The target was a thioredoxin family protein from Actinomycetota.

Target sequence: MDVELLYFDQCPHWRLADERLREALTAVGRADQSISYVQVDTAEDAAGSGFAGSPTILVNGRDPFRAPGPTPGGLSCRLFSTPNGLAGSPTVEQLSSVLR

Starting antibody Fv, with heavy and light chains each numbered sequentially: VH: QVQLVQSGAEVKKPGASVKVSCKAFGYTFTDHGMHWVRQAPGQGLEWVGWIYLKRGTTNYAQKFQGRVTMTRDTSISTAYMELSRLRSDDTAVYYCARALGDYIGADIWGQGTMVTVSS VL: DIQMTQSPSSVSASVGDRVTIACRASESVEIMLNWYQQRPGKAPQLLIYAASYLQSGVPSRFSGSGSGTDFTLTINSLQPEDFATYYCQQDNMIPATFGGGTKLEIK

The predicted pose of the binder on its target:
């Protein structure tokens, strides 16, 4: 399993997403799974990757939270739909469901 | 009910430090980020910084780097902002404000703490 | 830092009026834009987040629109309790800068 976290440094949501991602990996019995961190510094970097705003979590090269349609081309904090409304990161439960 | 209760007003001399507390009630303290925002008398809102309460990770506006420290004590659901080397233009009401989740927006605000810096 | 410019700085209006307040960012903030209301002597209150999402408990006469650099808060059918100062704030990038405010006064 390949797990990547794409982020831009000025958006603090990626630190929370990292914490939740690690917690979800532990909850599904993958505590030793490594995470590849990819800092996105330019709009060109964003356009040449699977980046859909910060944070973007890729599981085996695919964004399990990406809505249908074109990928945004800019540097942006990202919003996720969660059971409690829009948030800056998926919940641990949402991450767990895509990591099993 | 959800609320943030801040410490009382402070009068300080230039060069001193101030530490404002913000106690949370009615929600899981570590599930949210906390903003600190100030407002000088008759002026607009100015973002000071933010703390992620679960891990204590902070980000500060550049103009406060080196003078501000944001901390928390999760055992008593209390956030703190300390501003050092005070000067007269630090006179303001200081607010703590809960992020909707991690960082986005500020849905619950403390009542504000007036900090007056005068010689 | 991203600079947020609000216009107008003040506006006079009557109960029942439609009021529009503008906010411009110095560079794109996508949809990461909040609106707050501050009544005199009170803490701010969140009205709108993510450019257009109405906060729970906020009347539907408030609406937000825009993306990128240009944003608008609209108040339909102004009520007496709406006379306050309004602030935009971007939260796409640190620091999460506020606009200078727009004071809405009764005519």
């Amino acid at each position: 399993m390949d797990v990547e976290l794409l982020y831009f440094d000025q958006c603090p949501h990626w630190r929370l997403a990292d914490e939740r991602l690690r917690e979800a990996l532990t909850a599904v019995g993958r505590a030793d799974q490594s995470i590849s961190y990819v800092q996105v510094d330019t709009a060109e970097d964003a356009a040449g990757s699977g980046f859909a705003g910060s944070p973007t979590i890729l599981v085996n090269g695919r964004d399990p939270f990406r809505a249908p349609g074109p990928t945004p081309g800019g540097l942006s904090c990202r919003l996720f739909s969660t059971p409690n409304g829009l948030a800056g990161s998926p919940t641990v439960e949402q991450l767990s469901s895509v990591l099993r | 009910q959800v609320q943030l209760v801040q410490s009382g007003a402070e009068v300080k001399k230039p060069g001193a430090s101030v530490k404002v507390s913000c106690k949370a009630f009615g929600y899981t303290f570590t599930d949210h980020g906390m903003h600190w925002v100030r407002q000088a008398p008759g002026q607009g809102l100015e973002w000071v910084g933010w703390i992620y309460l679960k891990r204590g990770t902070t980000n500060y506006a550049q103009k406060f780097q080196g003078r501000v420290t944001m901390t928390r004590d999760t055992s008593i659901s209390t956030a703190y902002m300390e501003l050092s080397r005070l000067r007269s233009d630090d006179t303001a009401v200081y607010y703590c404000a809960r992020a909707l989740g991690d960082y986005i927006g500020a849905d619950i605000w403390g009542q504000g703490t007036m900090v007056t810096v005068s010689s | 830092d991203i600079q947020m410019t609000q216009s107008p700085s003040s506006v006079s209006a009557s109960v029942g009026d439609r009021v529009t307040i503008a906010c411009r960012a110095s560079e794109s903030v996508e949809i990461m834009l909040n609106w707050y209301q501050q009544r005199p002597g009170k803490a701010p209150q969140l009205l709108i987040y993510a450019a257009s999402y109405l906060q729970s408990g906020v009347p539907s006469r408030f609406s937000g629109s825009g993306s990128g650099t240009d944003f608008t808060l609209t108040i339909n059918s102004l009520q007496p309790e709406d006379f306050a100062t309004y602030y935009c704030q971007q939260d796409n990038m640190i620091p999460a800068t506020f606009g200078g405010g727009t004071k809405l006064e009764i005519k």

Every structure and effect described here was predicted, and none was measured.

The first variant changed heavy aspartate 102 to asparagine, in CDR-H3, and predicted affinity decreased sharply. The aspartate had rested against target Leu16 and formed a salt bridge with target Arg20. With asparagine, the antibody could not be placed reliably on the target. The amide keeps the shape but removes the charge, so the pairing with arginine probably mattered. The starting design remained the running best.

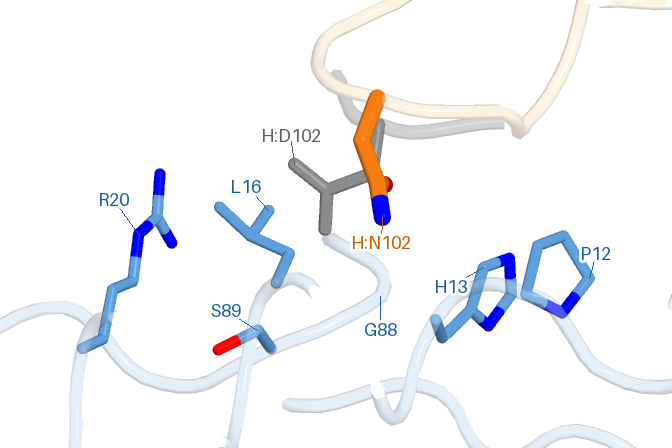
Heavy aspartate 102 (gray) to asparagine (orange), with target residues including Leu16 and Arg20 in blue. These views use one predicted model apiece and draw its polar contacts as dashes; only those that persist from model to model count as bonds in the text.

Swapping light methionine 32 to tyrosine, in CDR-L1, was predicted to impair binding severely. The methionine had lain against target Cys77 and Leu79, and the variant gave no dependable model of the complex. One possibility is that this nonpolar patch offered no partner for the tyrosine hydroxyl, which is costly to bury without a hydrogen bond.

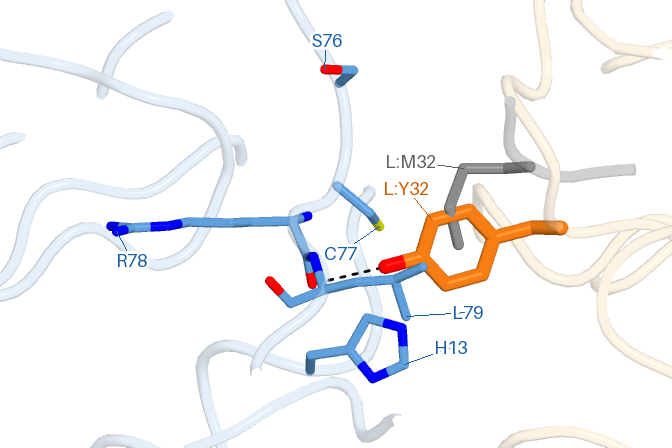
Light methionine 32 to tyrosine, near target Cys77, Arg78 and Leu79.

In CDR-L3, changing light isoleucine 94 to phenylalanine made the modelled interaction much weaker. The isoleucine had touched target Pro12 while its backbone hydrogen bonded to that of target Gln10. The variant's placement was uncertain, but where main chains approach so closely, a rigid ring may have been too bulky.

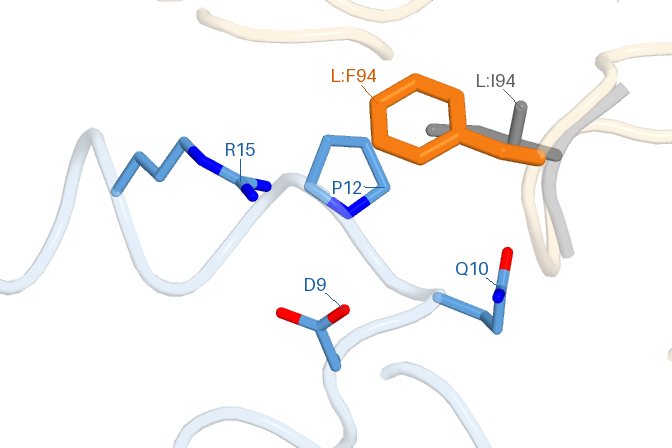
Light isoleucine 94 to phenylalanine, beside target Gln10 and Pro12.

A swap in the same loop, light asparagine 92 to glutamine, underperformed in silico. The asparagine had hydrogen bonded to target Ser76 and the backbone of target Cys77. No trustworthy pose emerged with glutamine, whose extra methylene may have carried the amide beyond those partners.

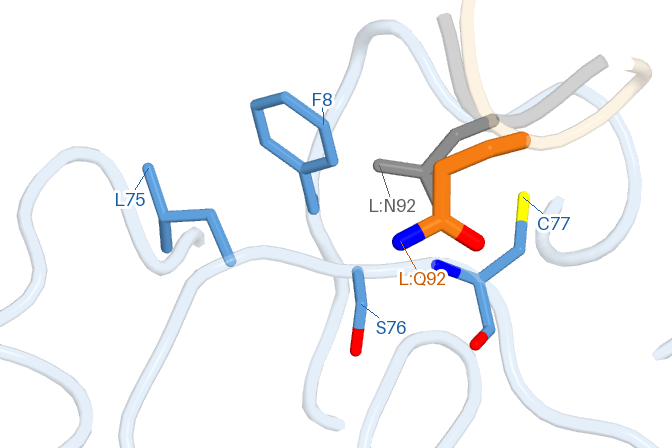
Light asparagine 92 to glutamine, with target Leu75, Ser76 and Cys77.

Changing heavy tyrosine 103 to asparagine, in CDR-H3, was expected to reduce affinity. The ring had covered target Pro12 and His13, and without it the model settled on no convincing arrangement. A short polar side chain probably could not supply the nonpolar surface that those target residues favored.

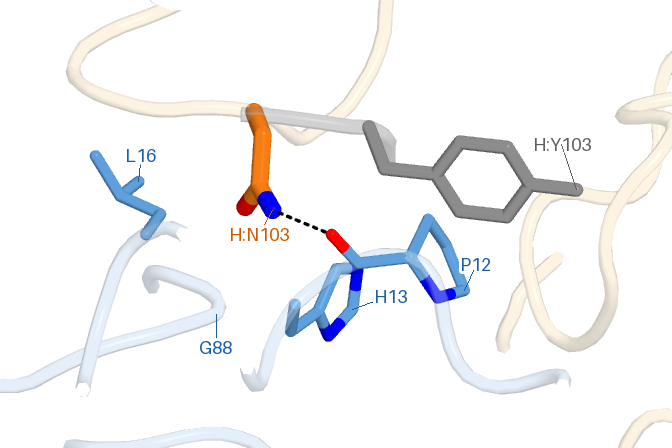
Heavy tyrosine 103 to asparagine, near target Pro12 and His13.

Predicted affinity fell steeply on changing heavy tyrosine 52 to asparagine, in CDR-H2. The tyrosine had leaned on Leu16 and Glu19 in a target helix and hydrogen bonded to the glutamate. The variant's contacts could not be assigned with confidence, though asparagine was plausibly too short and polar to replace the ring against the helix.

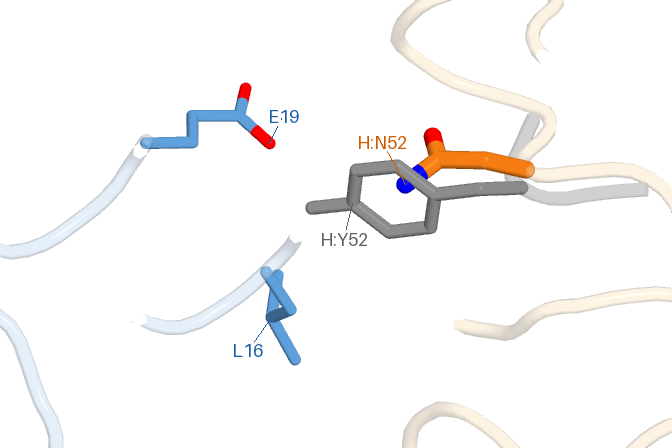
Heavy tyrosine 52 to asparagine, alongside target Leu16 and Glu19.

Further along CDR-H2, swapping heavy threonine 57 to valine left predicted affinity about the same. The threonine had sat against target Arg15, which the similarly shaped valine only grazed. Elsewhere, heavy Asp102 gained a hydrogen bond to the backbone of target Gly88. The threonine hydroxyl seemed to contribute little in this setting, and the starting design was still the running best.

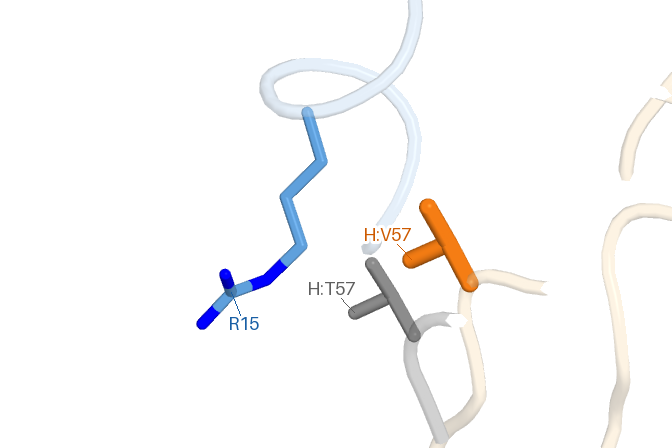
Heavy threonine 57 to valine, with target Arg15.

The variant taking heavy isoleucine 104 to serine, in CDR-H3, underperformed by a wide margin in silico. The isoleucine had spanned target His13 and Leu79, bridging separate stretches of the target chain. Serine yielded no reliable complex, presumably because so small and polar a residue left that surface uncovered.

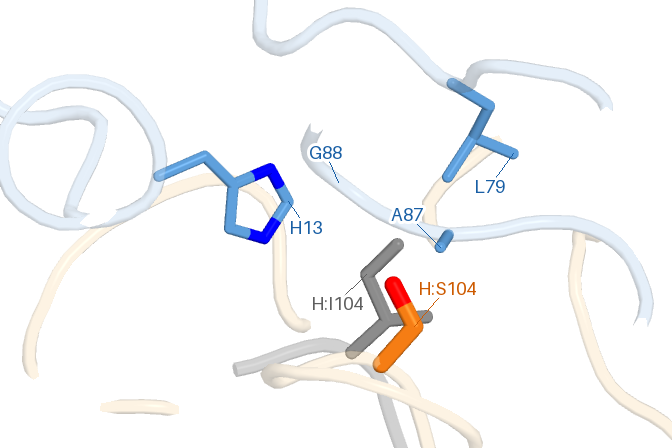
Heavy isoleucine 104 to serine, among target His13, Leu79, Ala87 and Gly88.

Swapping heavy tyrosine 103 to phenylalanine made no appreciable difference to predicted binding. The ring still met target Pro12 and His13, suggesting that the hydroxyl was dispensable. Heavy Ile104 gained contact with target Ala87, while heavy Trp50 left target Pro12, and heavy Tyr52 and Lys54 no longer pressed against target Glu19. The swap was not kept.

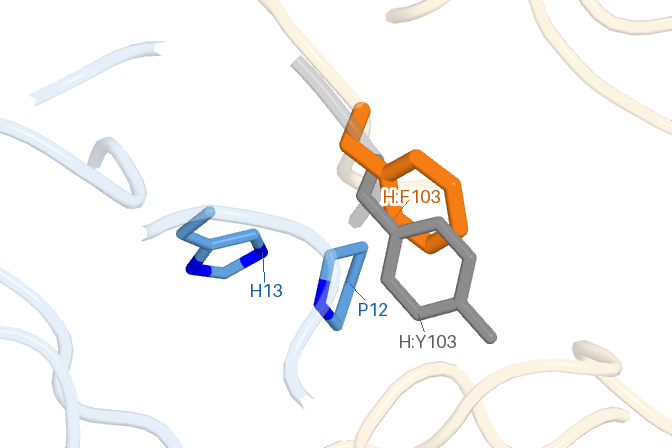
Heavy tyrosine 103 to phenylalanine, beside target Pro12 and His13.

A change of light asparagine 92 to isoleucine was predicted to impair binding greatly. An isoleucine side chain cannot reproduce the asparagine's hydrogen bonds to target Ser76 and the Cys77 backbone. That loss was a likely cause, although the modelled complex was too uncertain to confirm it.

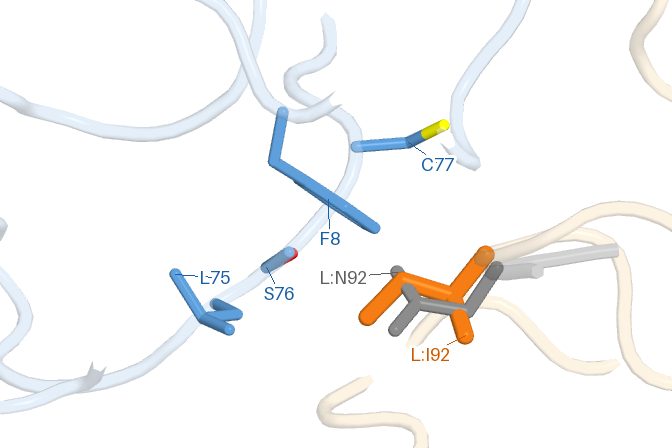
Light asparagine 92 to isoleucine, laid onto the earlier design's pose near target Ser76 and Cys77.

With a swap of light asparagine 92 to valine, the modelled interaction again became far weaker, and no credible pose was found. Valine is smaller than isoleucine but equally nonpolar and branched. Together with glutamine's milder loss, this suggested that the target loop around Ser76 and Cys77 preferred a polar group at asparagine's reach.

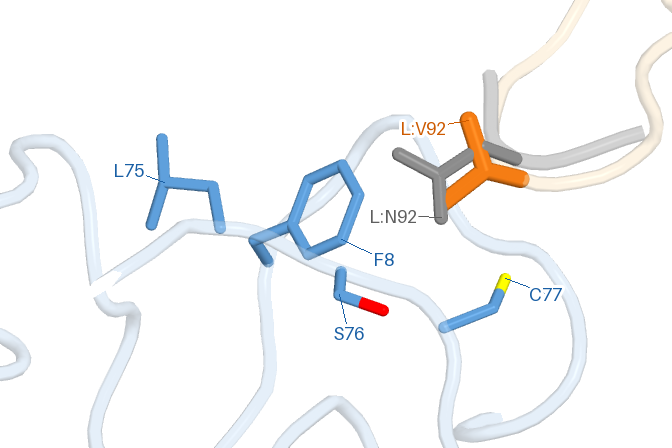
Light asparagine 92 to valine, superimposed on the earlier design's pose with target Leu75, Ser76 and Cys77.

In CDR-L1, changing light glutamate 30 to serine increased predicted affinity. The glutamate had simply rested against target Ser76, whereas serine hydrogen bonded to it. Heavy Ile104 also reached target Ala87, although heavy Trp50 lost target Pro12 and heavy Tyr52 lost its contacts with target Glu19. A small neutral residue may have suited this target loop better than a long charged one. This variant became the running best.

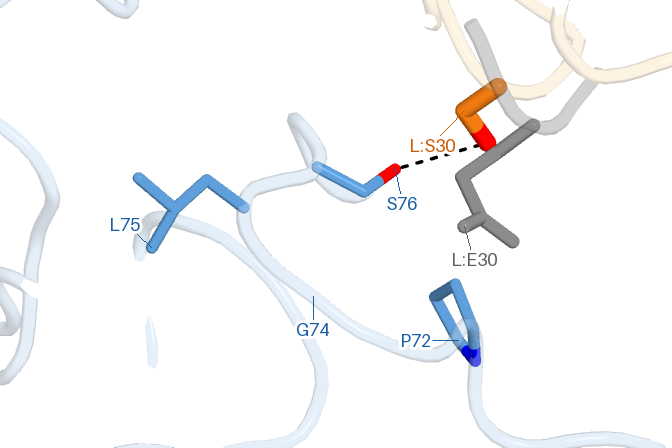
Light glutamate 30 to serine, near target Gly74, Leu75 and Ser76.

On that background, swapping heavy aspartate 102 to isoleucine was expected to reduce affinity. Isoleucine kept the contact with target Leu16 and added target His13, but gave up the salt bridge to target Arg20. Among other shifts, heavy Tyr103 lost target His13, and heavy Lys54 switched its salt bridge from target Glu23 to Glu19. The added nonpolar contact apparently repaid only part of the cost of losing the charge.

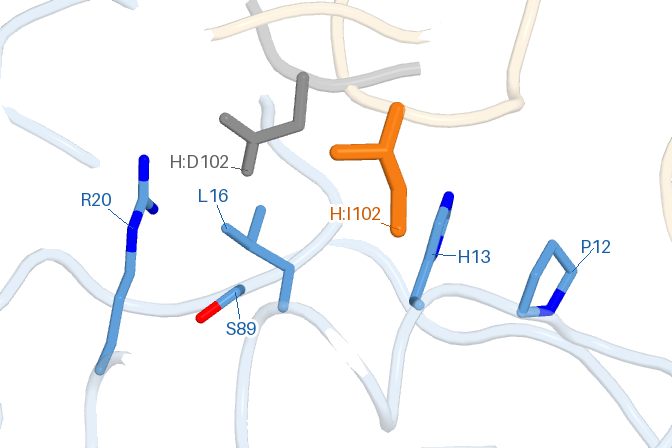
Heavy aspartate 102 to isoleucine, with target His13, Leu16 and Arg20.

Changing light aspartate 91 to glutamine, in CDR-L3, left the modelled interaction about as strong as in the running best. The aspartate had only brushed target Pro12, and the glutamine scarcely reached target Cys77, as suits a peripheral position. Light Ser30 lost its hydrogen bond to target Ser76, while gains included heavy Trp50 returning to target Pro12. The aspartate was retained.

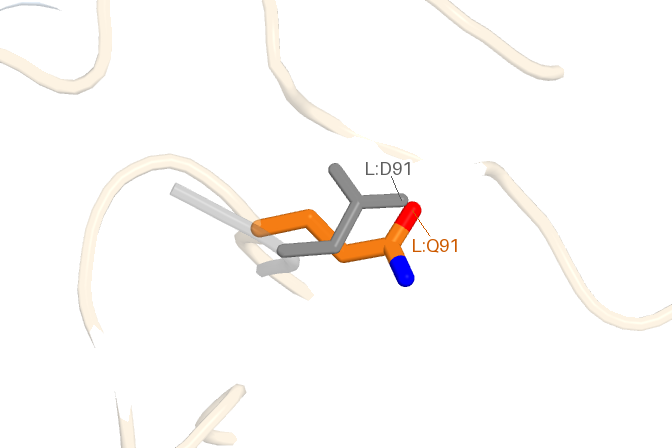
Light aspartate 91 to glutamine, with no target residue close enough to be drawn.

Taking heavy aspartate 102 to glycine caused a large decrease in predicted affinity. The salt bridge to target Arg20 disappeared, little contact with target Leu16 remained, and light Ser30 lost its hydrogen bond to target Ser76. Glycine offered neither charge nor compensating bulk, and it may also have loosened the loop.

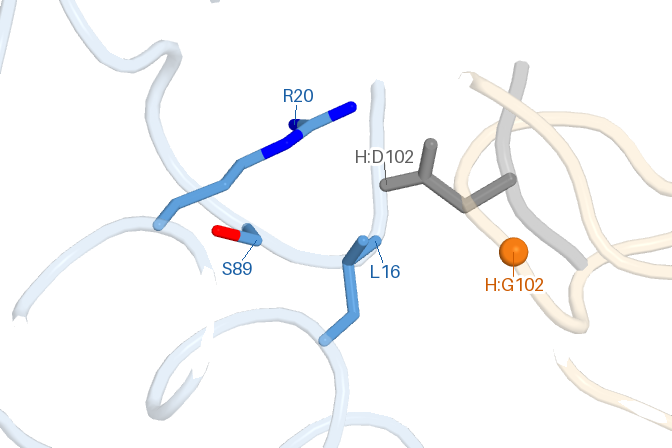
Heavy aspartate 102 to glycine, near target Leu16, Arg20 and Ser89.

The variant taking heavy tyrosine 103 to leucine outperformed the running best in silico. Leucine touched target Pro12 and His13, as tyrosine had. Heavy Arg55 moved its salt bridge from target Glu19 to Glu23, and at target Ser76, light Asn92 gained contact while light Ser30 lost its hydrogen bond. These contacts did not clearly explain the gain, though a compact nonpolar side chain may have fitted better than a ring. The swap joined light Ser30 in the running best.

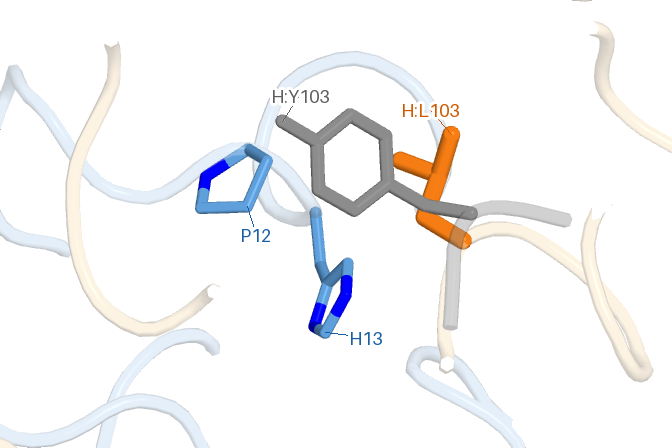
Heavy tyrosine 103 to leucine, alongside target Pro12 and His13.

Predicted affinity was essentially unchanged by swapping heavy arginine 55 to lysine, in CDR-H2. Lysine stayed against target Glu19 but lacked the salt bridge to target Glu23. Meanwhile, heavy Ile104 gained contact with target His13, and light Asn92 eased away from target Ser76. That salt bridge therefore seemed to count for little, and the running best kept its arginine.

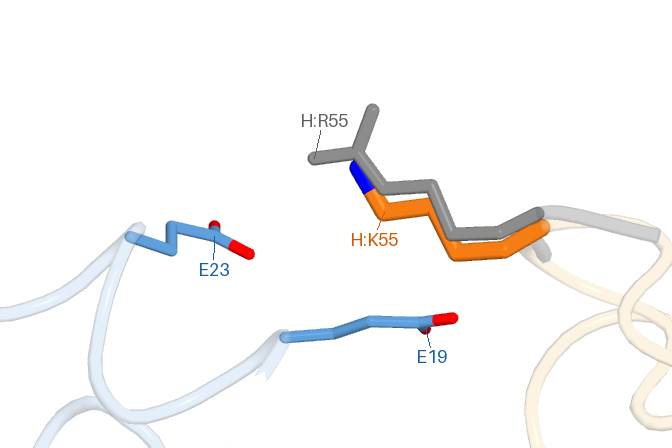
Heavy arginine 55 to lysine, with target Glu19 and Glu23.

Swapping light methionine 32 to phenylalanine was expected to enhance affinity. The ring preserved the contacts with target Cys77 and Leu79 and extended them to target Arg78, while light Ser30 recovered its hydrogen bond to target Ser76. A broader nonpolar face probably covered this loop more fully. The contrast with tyrosine pointed to the hydroxyl as the earlier problem, although the two swaps were made on different backgrounds. Phenylalanine was carried forward.

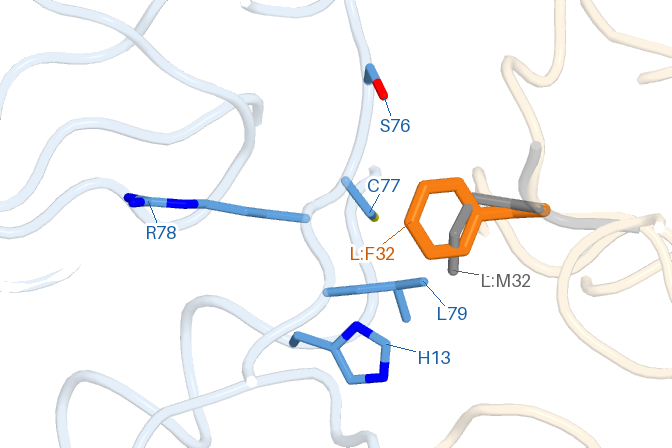
Light methionine 32 to phenylalanine, near target Cys77, Arg78 and Leu79.

The best design overall combined light glutamate 30 to serine, heavy tyrosine 103 to leucine and light methionine 32 to phenylalanine. It far outperformed the starting design in silico, and its interface was modelled with confidence.

Final sequence: VH: QVQLVQSGAEVKKPGASVKVSCKAFGYTFTDHGMHWVRQAPGQGLEWVGWIYLKRGTTNYAQKFQGRVTMTRDTSISTAYMELSRLRSDDTAVYYCARALGDLIGADIWGQGTMVTVSS VL: DIQMTQSPSSVSASVGDRVTIACRASESVSIFLNWYQQRPGKAPQLLIYAASYLQSGVPSRFSGSGSGTDFTLTINSLQPEDFATYYCQQDNMIPATFGGGTKLEIK

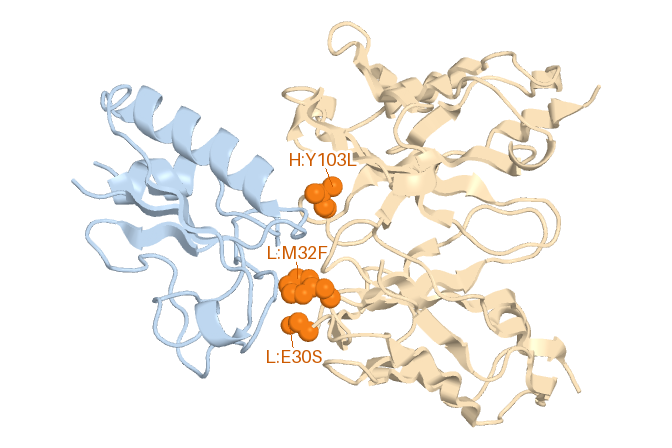
The whole final complex, with the target in pale blue, the binder in pale orange and side chains that differ from the start as orange spheres.

The predictions favored a binder that held the target helix with its heavy chain and the target's Leu75 to Leu79 loop mainly with its light chain. Heavy position 102 did best as aspartate, which in the final model paired with target Arg20 and hydrogen bonded to the backbone of target Gly88 and Ser89. Beside it, nonpolar side chains were preferred: heavy Leu103 over target Pro12 and His13, and heavy Ile104 across target His13, Leu79 and Ala87. Heavy Tyr52 supplied a ring against target Leu16.

On the light chain, the models favored a small polar serine at 30 beside target Ser76, phenylalanine at 32 over target Cys77 to Leu79, asparagine at 92 for hydrogen bonding to the target backbone, and isoleucine at 94 against target Pro12. Heavy positions 55 and 57 and light position 91 tolerated the swaps tried, without benefit. The predictions argued against removing the charge at heavy 102, putting small polar residues at heavy 52, 103 or 104, lengthening light 92 or making it nonpolar, and placing tyrosine at light 32 or phenylalanine at light 94.